# Side-chain swaps in a nanobody against a clostridial PadR domain

A site that mixes acidic, basic and hydrophobic side chains on flexible-looking loops poses a chemical problem: a binder must cover the greasy surfaces without stranding charges or backbone polar groups. The site here belonged to a PadR N-terminal domain-containing transcription regulator from Clostridia, and the binder was a nanobody, numbered sequentially along its chain. Nothing was measured in the lab; structures and outcomes alike were computed.

Target: MMKKGIVTKYKINRLDYLILITLDRLNMTDCYRSMTITEIMSENEYALGVRTNVYKRIKKLIELGYIKKGVIDNHADTFYITEVGKKII

Starting nanobody: QVKLQQSGGGLVQPGGSLRLSCAASESTSSTYPTGWYRQAPGNQRELVATITSDGDTHYADSVKGRFTISRDNAKNTVYLQMNNLEPGDTAVYYCNLLDRKYASNFKDYWGQGTQVTVSS

Predicted complex (target, then binder):
């Protein structure tokens, strides 16, 4: 139980967790080993909901340092999990 | 299944050049993103160069301007041209092909590794 005044982990939701687990399970851990949003959604059999929500959560995960942008491939942004992101799942 | 055969390593003096090859054992129906990694003793494996499915290239800062990745689709082969080699480039080099398909078919293939030694 965390006491007041101690730094707490940022709260991630279920969609955040599924995104991070997808990247971790596939070892997507550097700018080459990275996935587009379409690929992330496809790996979850499109059960992650709408693309705009997935993108919104990815932006938040980048702000938190859990995900970074990888290389652009065929005009699409890609994303990979960081060491910090791996520790929270 | 795809198998990767690497070749082209060896011993070279500082300032020298080598070309590494990474040949797929069978034809593929698509162009795979390819990455070259290297690992020196006591270090973690690091990405040094990559070529995307549409042919864009990216390099680690430590090799930028000296290394060039290229692809020959007719031969199912990716190359790493390494110029102006330095002792710090000494490592085992590994190629990786990343099969980025929709649905639960993501997989990658690793070459067997090729030693590069830069020593005076």
């Amino acid at each position: 139980m965390m006491k007041k005044g101690i730094v707490t982990k940022y709260k991630i939701n279920r969609l955040d967790y599924l995104i991070l687990i997808t990247l971790d399970r596939l070892n997507m851990t550097d700018c080459y080993r990275s996935m587009t949003i379409t690929e992330i959604m496809s790996e979850n059999e499109y059960a992650l909901g709408v693309r705009t929500n997935v993108y919104k959560r990815i932006k938040k995960l980048i702000e938190l340092g859990y995900i970074k942008k990888g290389v652009i491939d065929n005009h699409a942004d890609t994303f990979y999990i960081t060491e910090v992101g791996k520790k929270i799942i | 299944q795809v198998k990767l055969q690497q070749s082209g390593g060896g011993l070279v003096q500082p300032g020298g050049s080598l070309r590494l090859s990474c040949a797929a054992s069978e034809s593929t129906s698509s162009t795979y993103p390819t990455g070259w990694y290297r690992q020196a003793p006591g270090n973690q494996r690091e990405l040094v160069a990559t070529i995307t499915s549409d042919g864009d290239t990216h390099y680690a800062d430590s090799v930028k301007g000296r290394f060039t990745i290229s692809r020959d689709n007719a031969k199912n082969t990716v190359y790493l041209q390494m110029n102006n080699l330095e002792p710090g480039d000494t490592a085992v080099y590994y190629c990786n092909l990343l099969d980025r398909k929709y649905a639960s078919n993501f997989k990658d293939y690793w070459g067997q590794g090729t030693q590069v030694t830069v020593s005076s």

In the starting model, framework and CDR residues surrounded target Y32. CDR2 lay against the target strand bearing V71 and D73, while CDR3 reached target M28, R33 and the helical E39. Every swap below was made in the binder.

## Trial 1: G35→D

G35→D scored far below the starting design. G35, in CDR1, had made a backbone hydrogen bond to target Y32, whereas the variant could not be placed reliably. A carboxylate probably crowded this spot and was costly to bury.

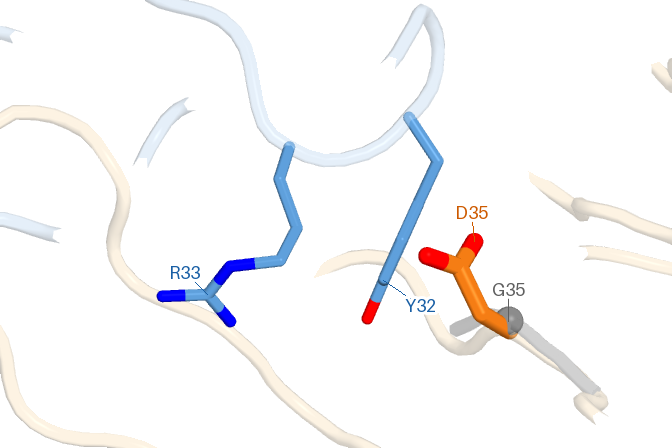
G35→D overlaid on the earlier pose near target Y32 and R33, with the old side chain gray, the new orange and target residues blue. Each close-up shows one of several predicted models, with close polar atoms joined by dashes; some don't hold up in repeat predictions, and the text doesn't count them.

## Trial 2: T34→P + G35→W + Y102→H + D108→E

With T34→P + G35→W + Y102→H + D108→E, computed binding went down sharply. No dependable pose remained. Tryptophan may have obstructed the close approach of G35 to target Y32, and proline may have distorted CDR1, but neither was separated from the CDR3 swaps.

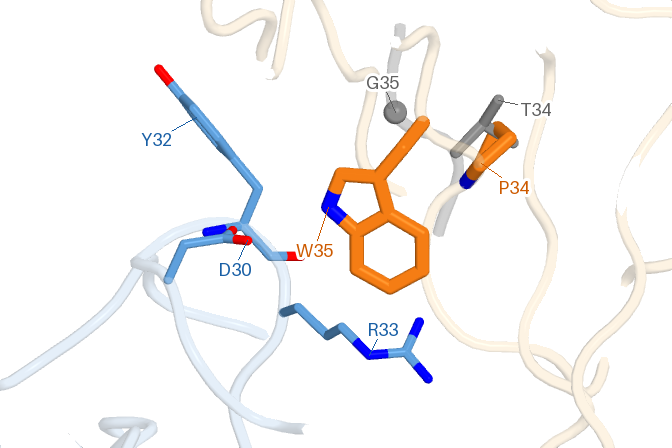
G35→W and T34→P near target D30, Y32 and R33.

## Trial 3: D54→T + D108→Q

D54→T + D108→Q came out ahead in the prediction and became the running best. In CDR2, D54 had hydrogen-bonded to the backbone of target N74 while sitting near the like-charged D73; threonine simply packed against N74. In CDR3, Q108 replaced a salt bridge to target R33 with hydrogen bonds to R33 and the L26 backbone. Binder Y37 also gained packing against R33. Reduced repulsion may have helped, although neither swap was tested alone.

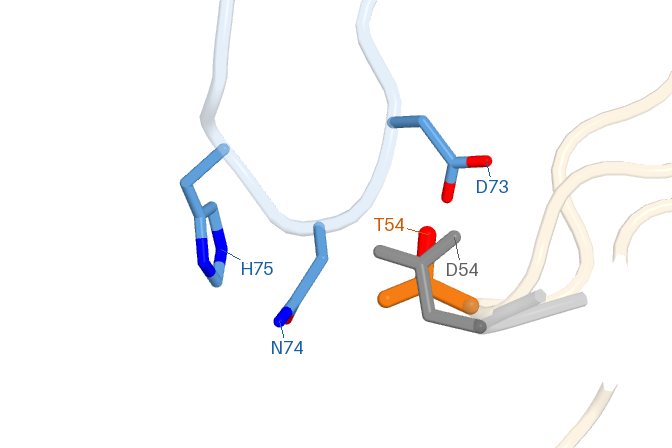
D54→T beside target D73, N74 and H75.

## Trial 4: S104→G

S104→G left the prediction essentially level and was not kept. The CDR3 serine had no persistent partner, while glycine made a backbone hydrogen bond to target S42. The added contact brought no evident benefit.

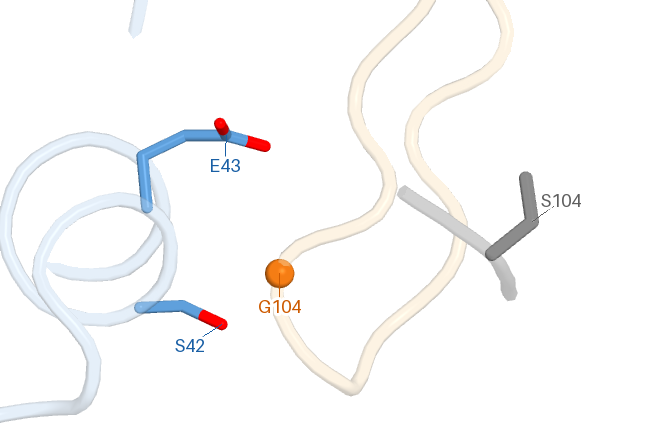
S104→G near target S42 and E43, with the old binder overlaid on the new pose.

## Trial 5: R100→N

The predicted effect of R100→N was strongly negative. This CDR3 arginine had formed salt bridges with target E39 and D73 and a hydrogen bond to the S34 backbone. Asparagine still packed against E39 and hydrogen-bonded to it, but lost those other links, and binder Y37 no longer packed on target R33. A short, neutral amide apparently could not replace a long cation between acids.

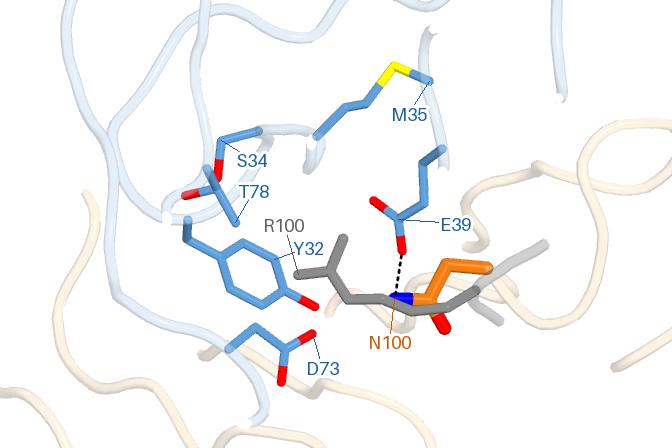
R100→N among target S34, E39, D73 and their neighbors.

## Trial 6: S53→G + F106→R

S53→G + F106→R fell far behind the running best, with no trustworthy pose. Glycine removed the CDR2 hydroxyl that had bonded to target D73. Arginine put a charge where the CDR3 phenylalanine had lain against target M28, M35, E39 and E43. Either change could have been responsible.

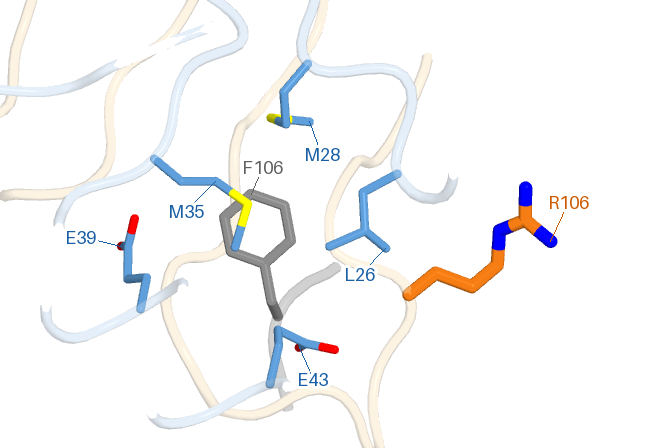
F106→R overlaid on the earlier pose near target M28, M35, E39 and E43.

## Trial 7: P33→I + K101→Y

P33→I + K101→Y scored far below the running best. The complex could no longer be modelled with confidence. P33 had made a backbone hydrogen bond to target Y32, while K101 had only grazed target E39. The proline ring may have held CDR1 in shape, though the pairing left this unproven.

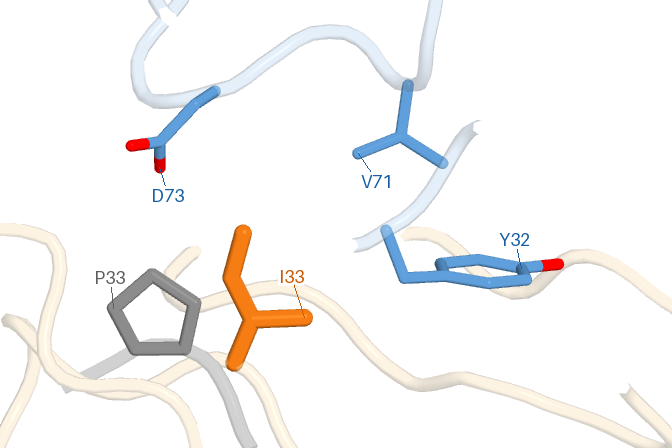
P33→I near target Y32, V71 and D73.

## Trial 8: S53→P

Computed binding dropped steeply with S53→P. Serine had hydrogen-bonded to target D73 through both backbone and side chain. Proline, which has neither an amide hydrogen nor a hydroxyl, hardly reached D73, and binder T52 lost its packing there too. This suggested that the carboxylate needed donors at this position.

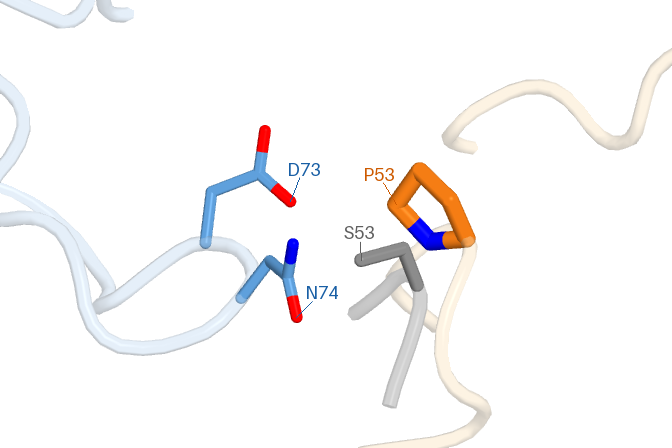
S53→P beside target D73 and N74.

## Trial 9: R100→A

R100→A came out far behind in the prediction. A methyl group could not reproduce the arginine's links to target S34, E39 and D73, and no reliable pose emerged. As with asparagine, lost charge and reach were the likely causes.

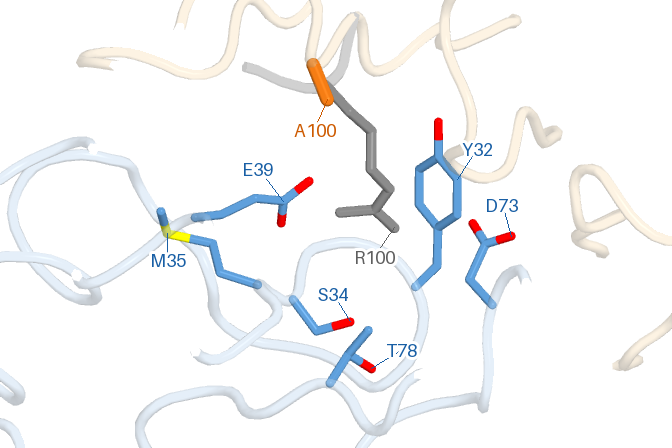
R100→A overlaid on the earlier pose near target S34, E39 and D73.

## Trial 10: T54→D + L97→F + F106→T + Q108→E

T54→D + L97→F + F106→T + Q108→E scored above the running best and replaced it. The restored D54 regained its hydrogen bond to the target N74 backbone, despite the nearby D73, and E108 formed a salt bridge with target R33. F97, like the leucine before it, only brushed target Y32.

T106 gave up the phenylalanine's packing, but binder K107 now lay against target M28. Binder L98 gained a backbone hydrogen bond to target Y32, and R100 added packing against D73. CDR3 appeared to have resettled, though no single swap could be credited.

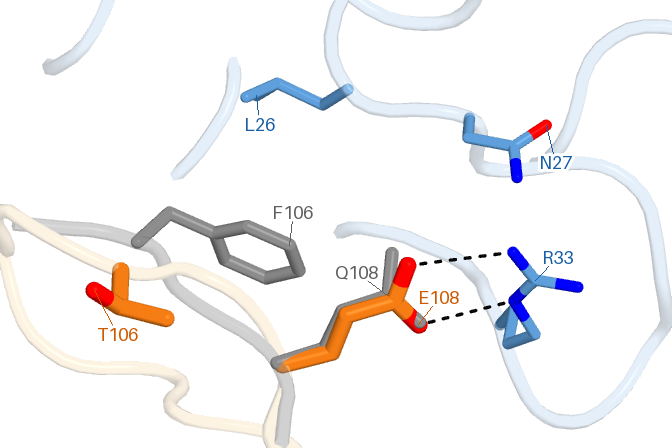
F106→T and Q108→E near target L26, N27 and R33, with the old binder overlaid on the new pose.

## Trial 11: L98→H + R100→P + A103→E + K107→D

For L98→H + R100→P + A103→E + K107→D, the predicted effect was heavily negative. No credible pose survived these CDR3 changes. Both R100 and K107 had formed salt bridges with target E39, so removing them while adding acids probably made this face repulsive. The leucine covering target M28 and Y32 was also lost.

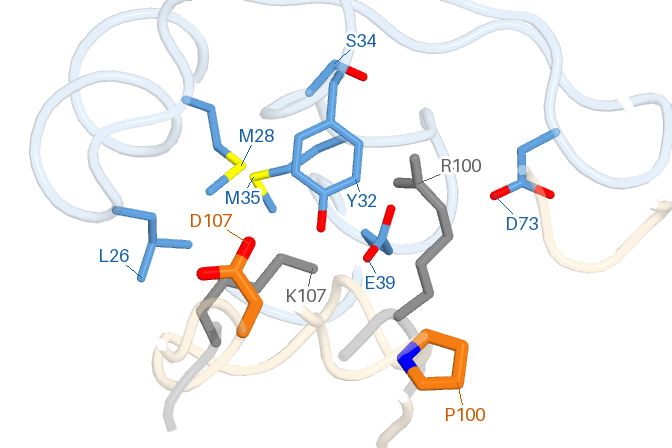
R100→P and K107→D overlaid on the earlier pose near target M28, E39 and D73.

## Trial 12: H58→W + F97→Y + R100→Y + K107→V

H58→W + F97→Y + R100→Y + K107→V sent computed binding far down. The variant had no well-defined placement. The same cations were removed from target E39, this time without added acids, which may have sufficed. Tryptophan also added bulk where H58 had rested on target V71.

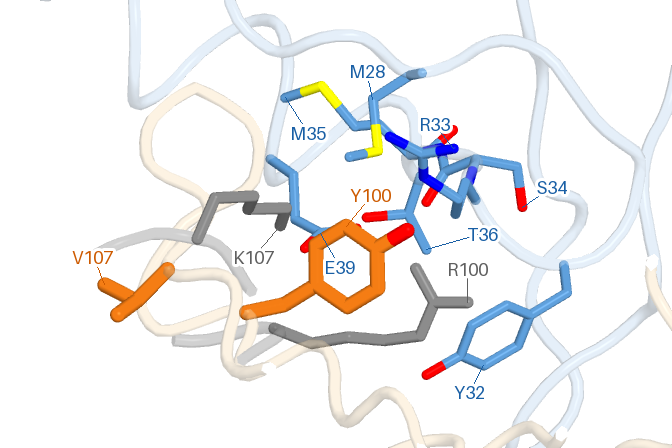
R100→Y and K107→V overlaid on the earlier pose near target M28, S34 and E39.

## Trial 13: T34→V + A103→G

T34→V + A103→G scored far below the running best. Position 34 skimmed target Y32 before and after, and position 103 merely shifted its slight contact from target S42 to E43. Elsewhere, binder K107 lost target M28 and E39, and binder Y37 lost its packing on R33. The damage seemed indirect, perhaps arising from altered loop shape.

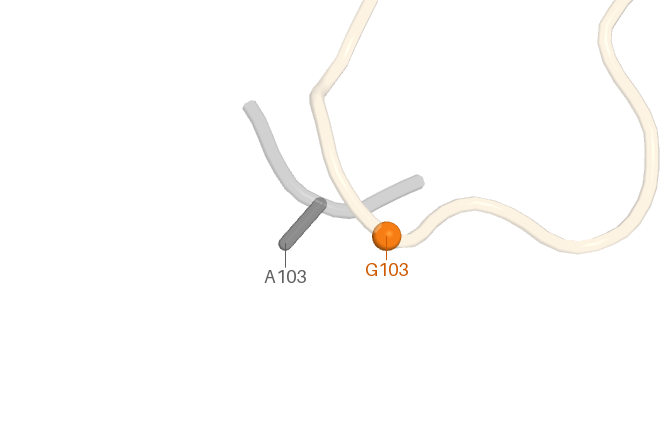
A103→G, with no target residue close enough to be drawn.

## Trial 14: T50→L + D54→H

T50→L + D54→H finished far behind in the prediction, without a dependable pose. T50, in CDR2, had packed against target Y32, where leucine may have been too large. Histidine replaced the aspartate bonded to the target N74 backbone, although an earlier design had accommodated threonine there.

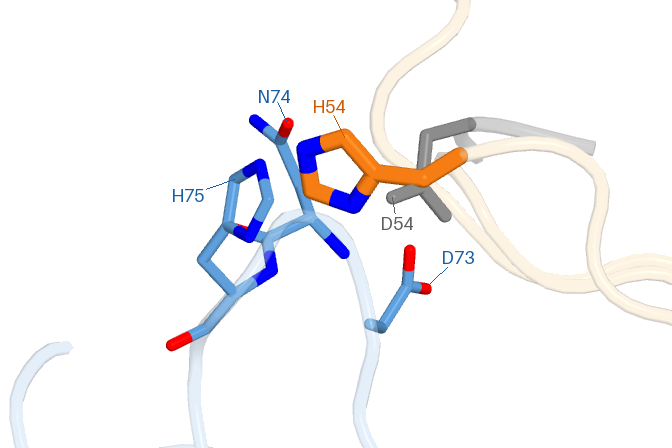
D54→H overlaid on the earlier pose near target D73, N74 and H75.

## Trial 15: N105→G

Computed binding went up with N105→G, which was carried forward. Neither residue held a lasting contact with the target, so contacts did not explain the gain. Glycine may have eased a turn in CDR3.

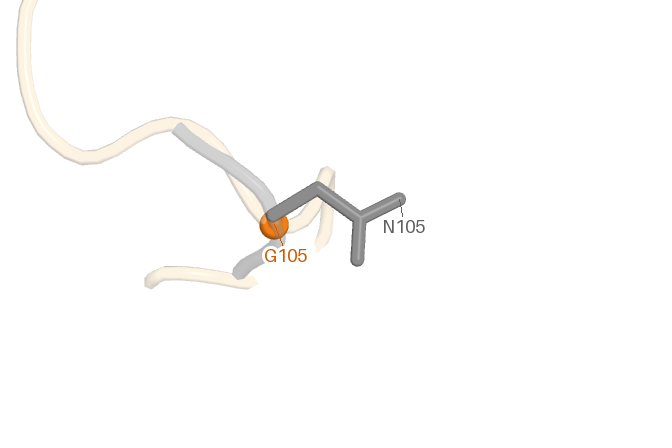
N105→G, with no target residue near enough to be drawn.

## Trial 16: T50→I + D56→Y + H58→F + L98→W

T50→I + D56→Y + H58→F + L98→W scored far below the running best. Its position on the target was uncertain. T50 and L98 had both packed against target Y32, and H58 against V71, while D56 had no regular partner. Larger hydrophobic groups may have overfilled the space around the tyrosine.

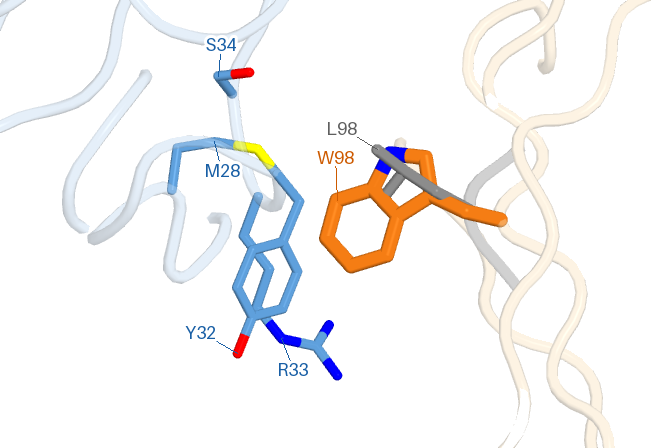
L98→W near target M28, Y32, R33 and S34.

## Trial 17: T106→P

The predicted effect of T106→P was negative, and threonine was retained. Unlike threonine, proline packed against target M28, M35 and E39, and binder A103 and G105 gained backbone hydrogen bonds to target S42 and E43. However, binder L98 and K107 lost their packing on M28, as did R100 on D73. The new contacts apparently did not repay the disturbance.

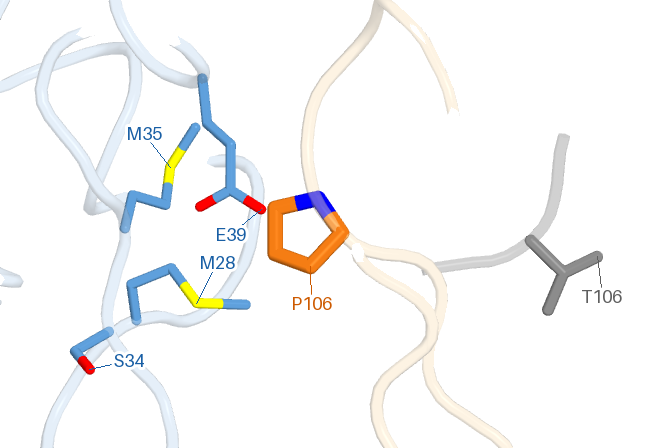
T106→P near target M28, M35 and E39, with the old binder overlaid on the new pose.

## The resulting design

The overall best came from trial 15 and carried L97→F + N105→G + F106→T + D108→E relative to the start. It scored far above the starting nanobody in the prediction, with a confidently modelled interface.

Final nanobody: QVKLQQSGGGLVQPGGSLRLSCAASESTSSTYPTGWYRQAPGNQRELVATITSDGDTHYADSVKGRFTISRDNAKNTVYLQMNNLEPGDTAVYYCNFLDRKYASGTKEYWGQGTQVTVSS

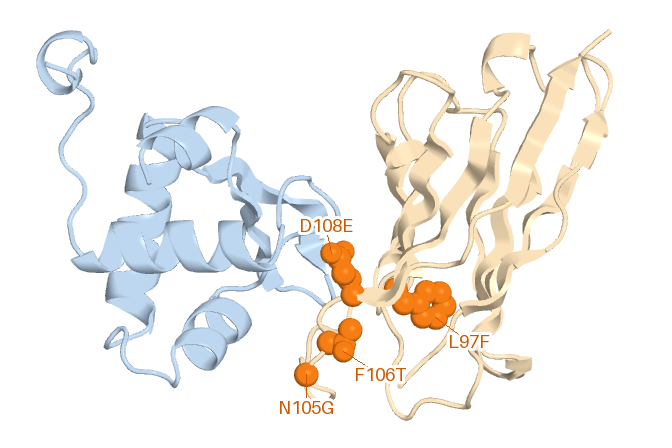
The final complex, with the target pale blue, the binder pale orange and side chains that differ from the start as orange spheres.

## What the target wanted

The predictions favored a close enclosure of target Y32 by binder P33, G35, Y37, L47, T50, N96 and L98. Aspartate at 35 was strongly disfavored, as was every combination that added bulk at 35, 50 or 98.

Target E39 and D73 called for a long cation and hydrogen-bond donors. Single swaps gave the clearest support to binder R100, which bridged these acids, and S53, which bonded to D73. The best model also paired binder K107 with target E39 and M28, and binder E108 with target R33. Binder T52 and H58 covered target V71.

The room for improvement lay mainly in CDR3, where the predictions preferred glycine at 105 and threonine over proline at 106. They argued against proline at 53, against short neutral residues at 100, and against adding contacts at the expense of established ones.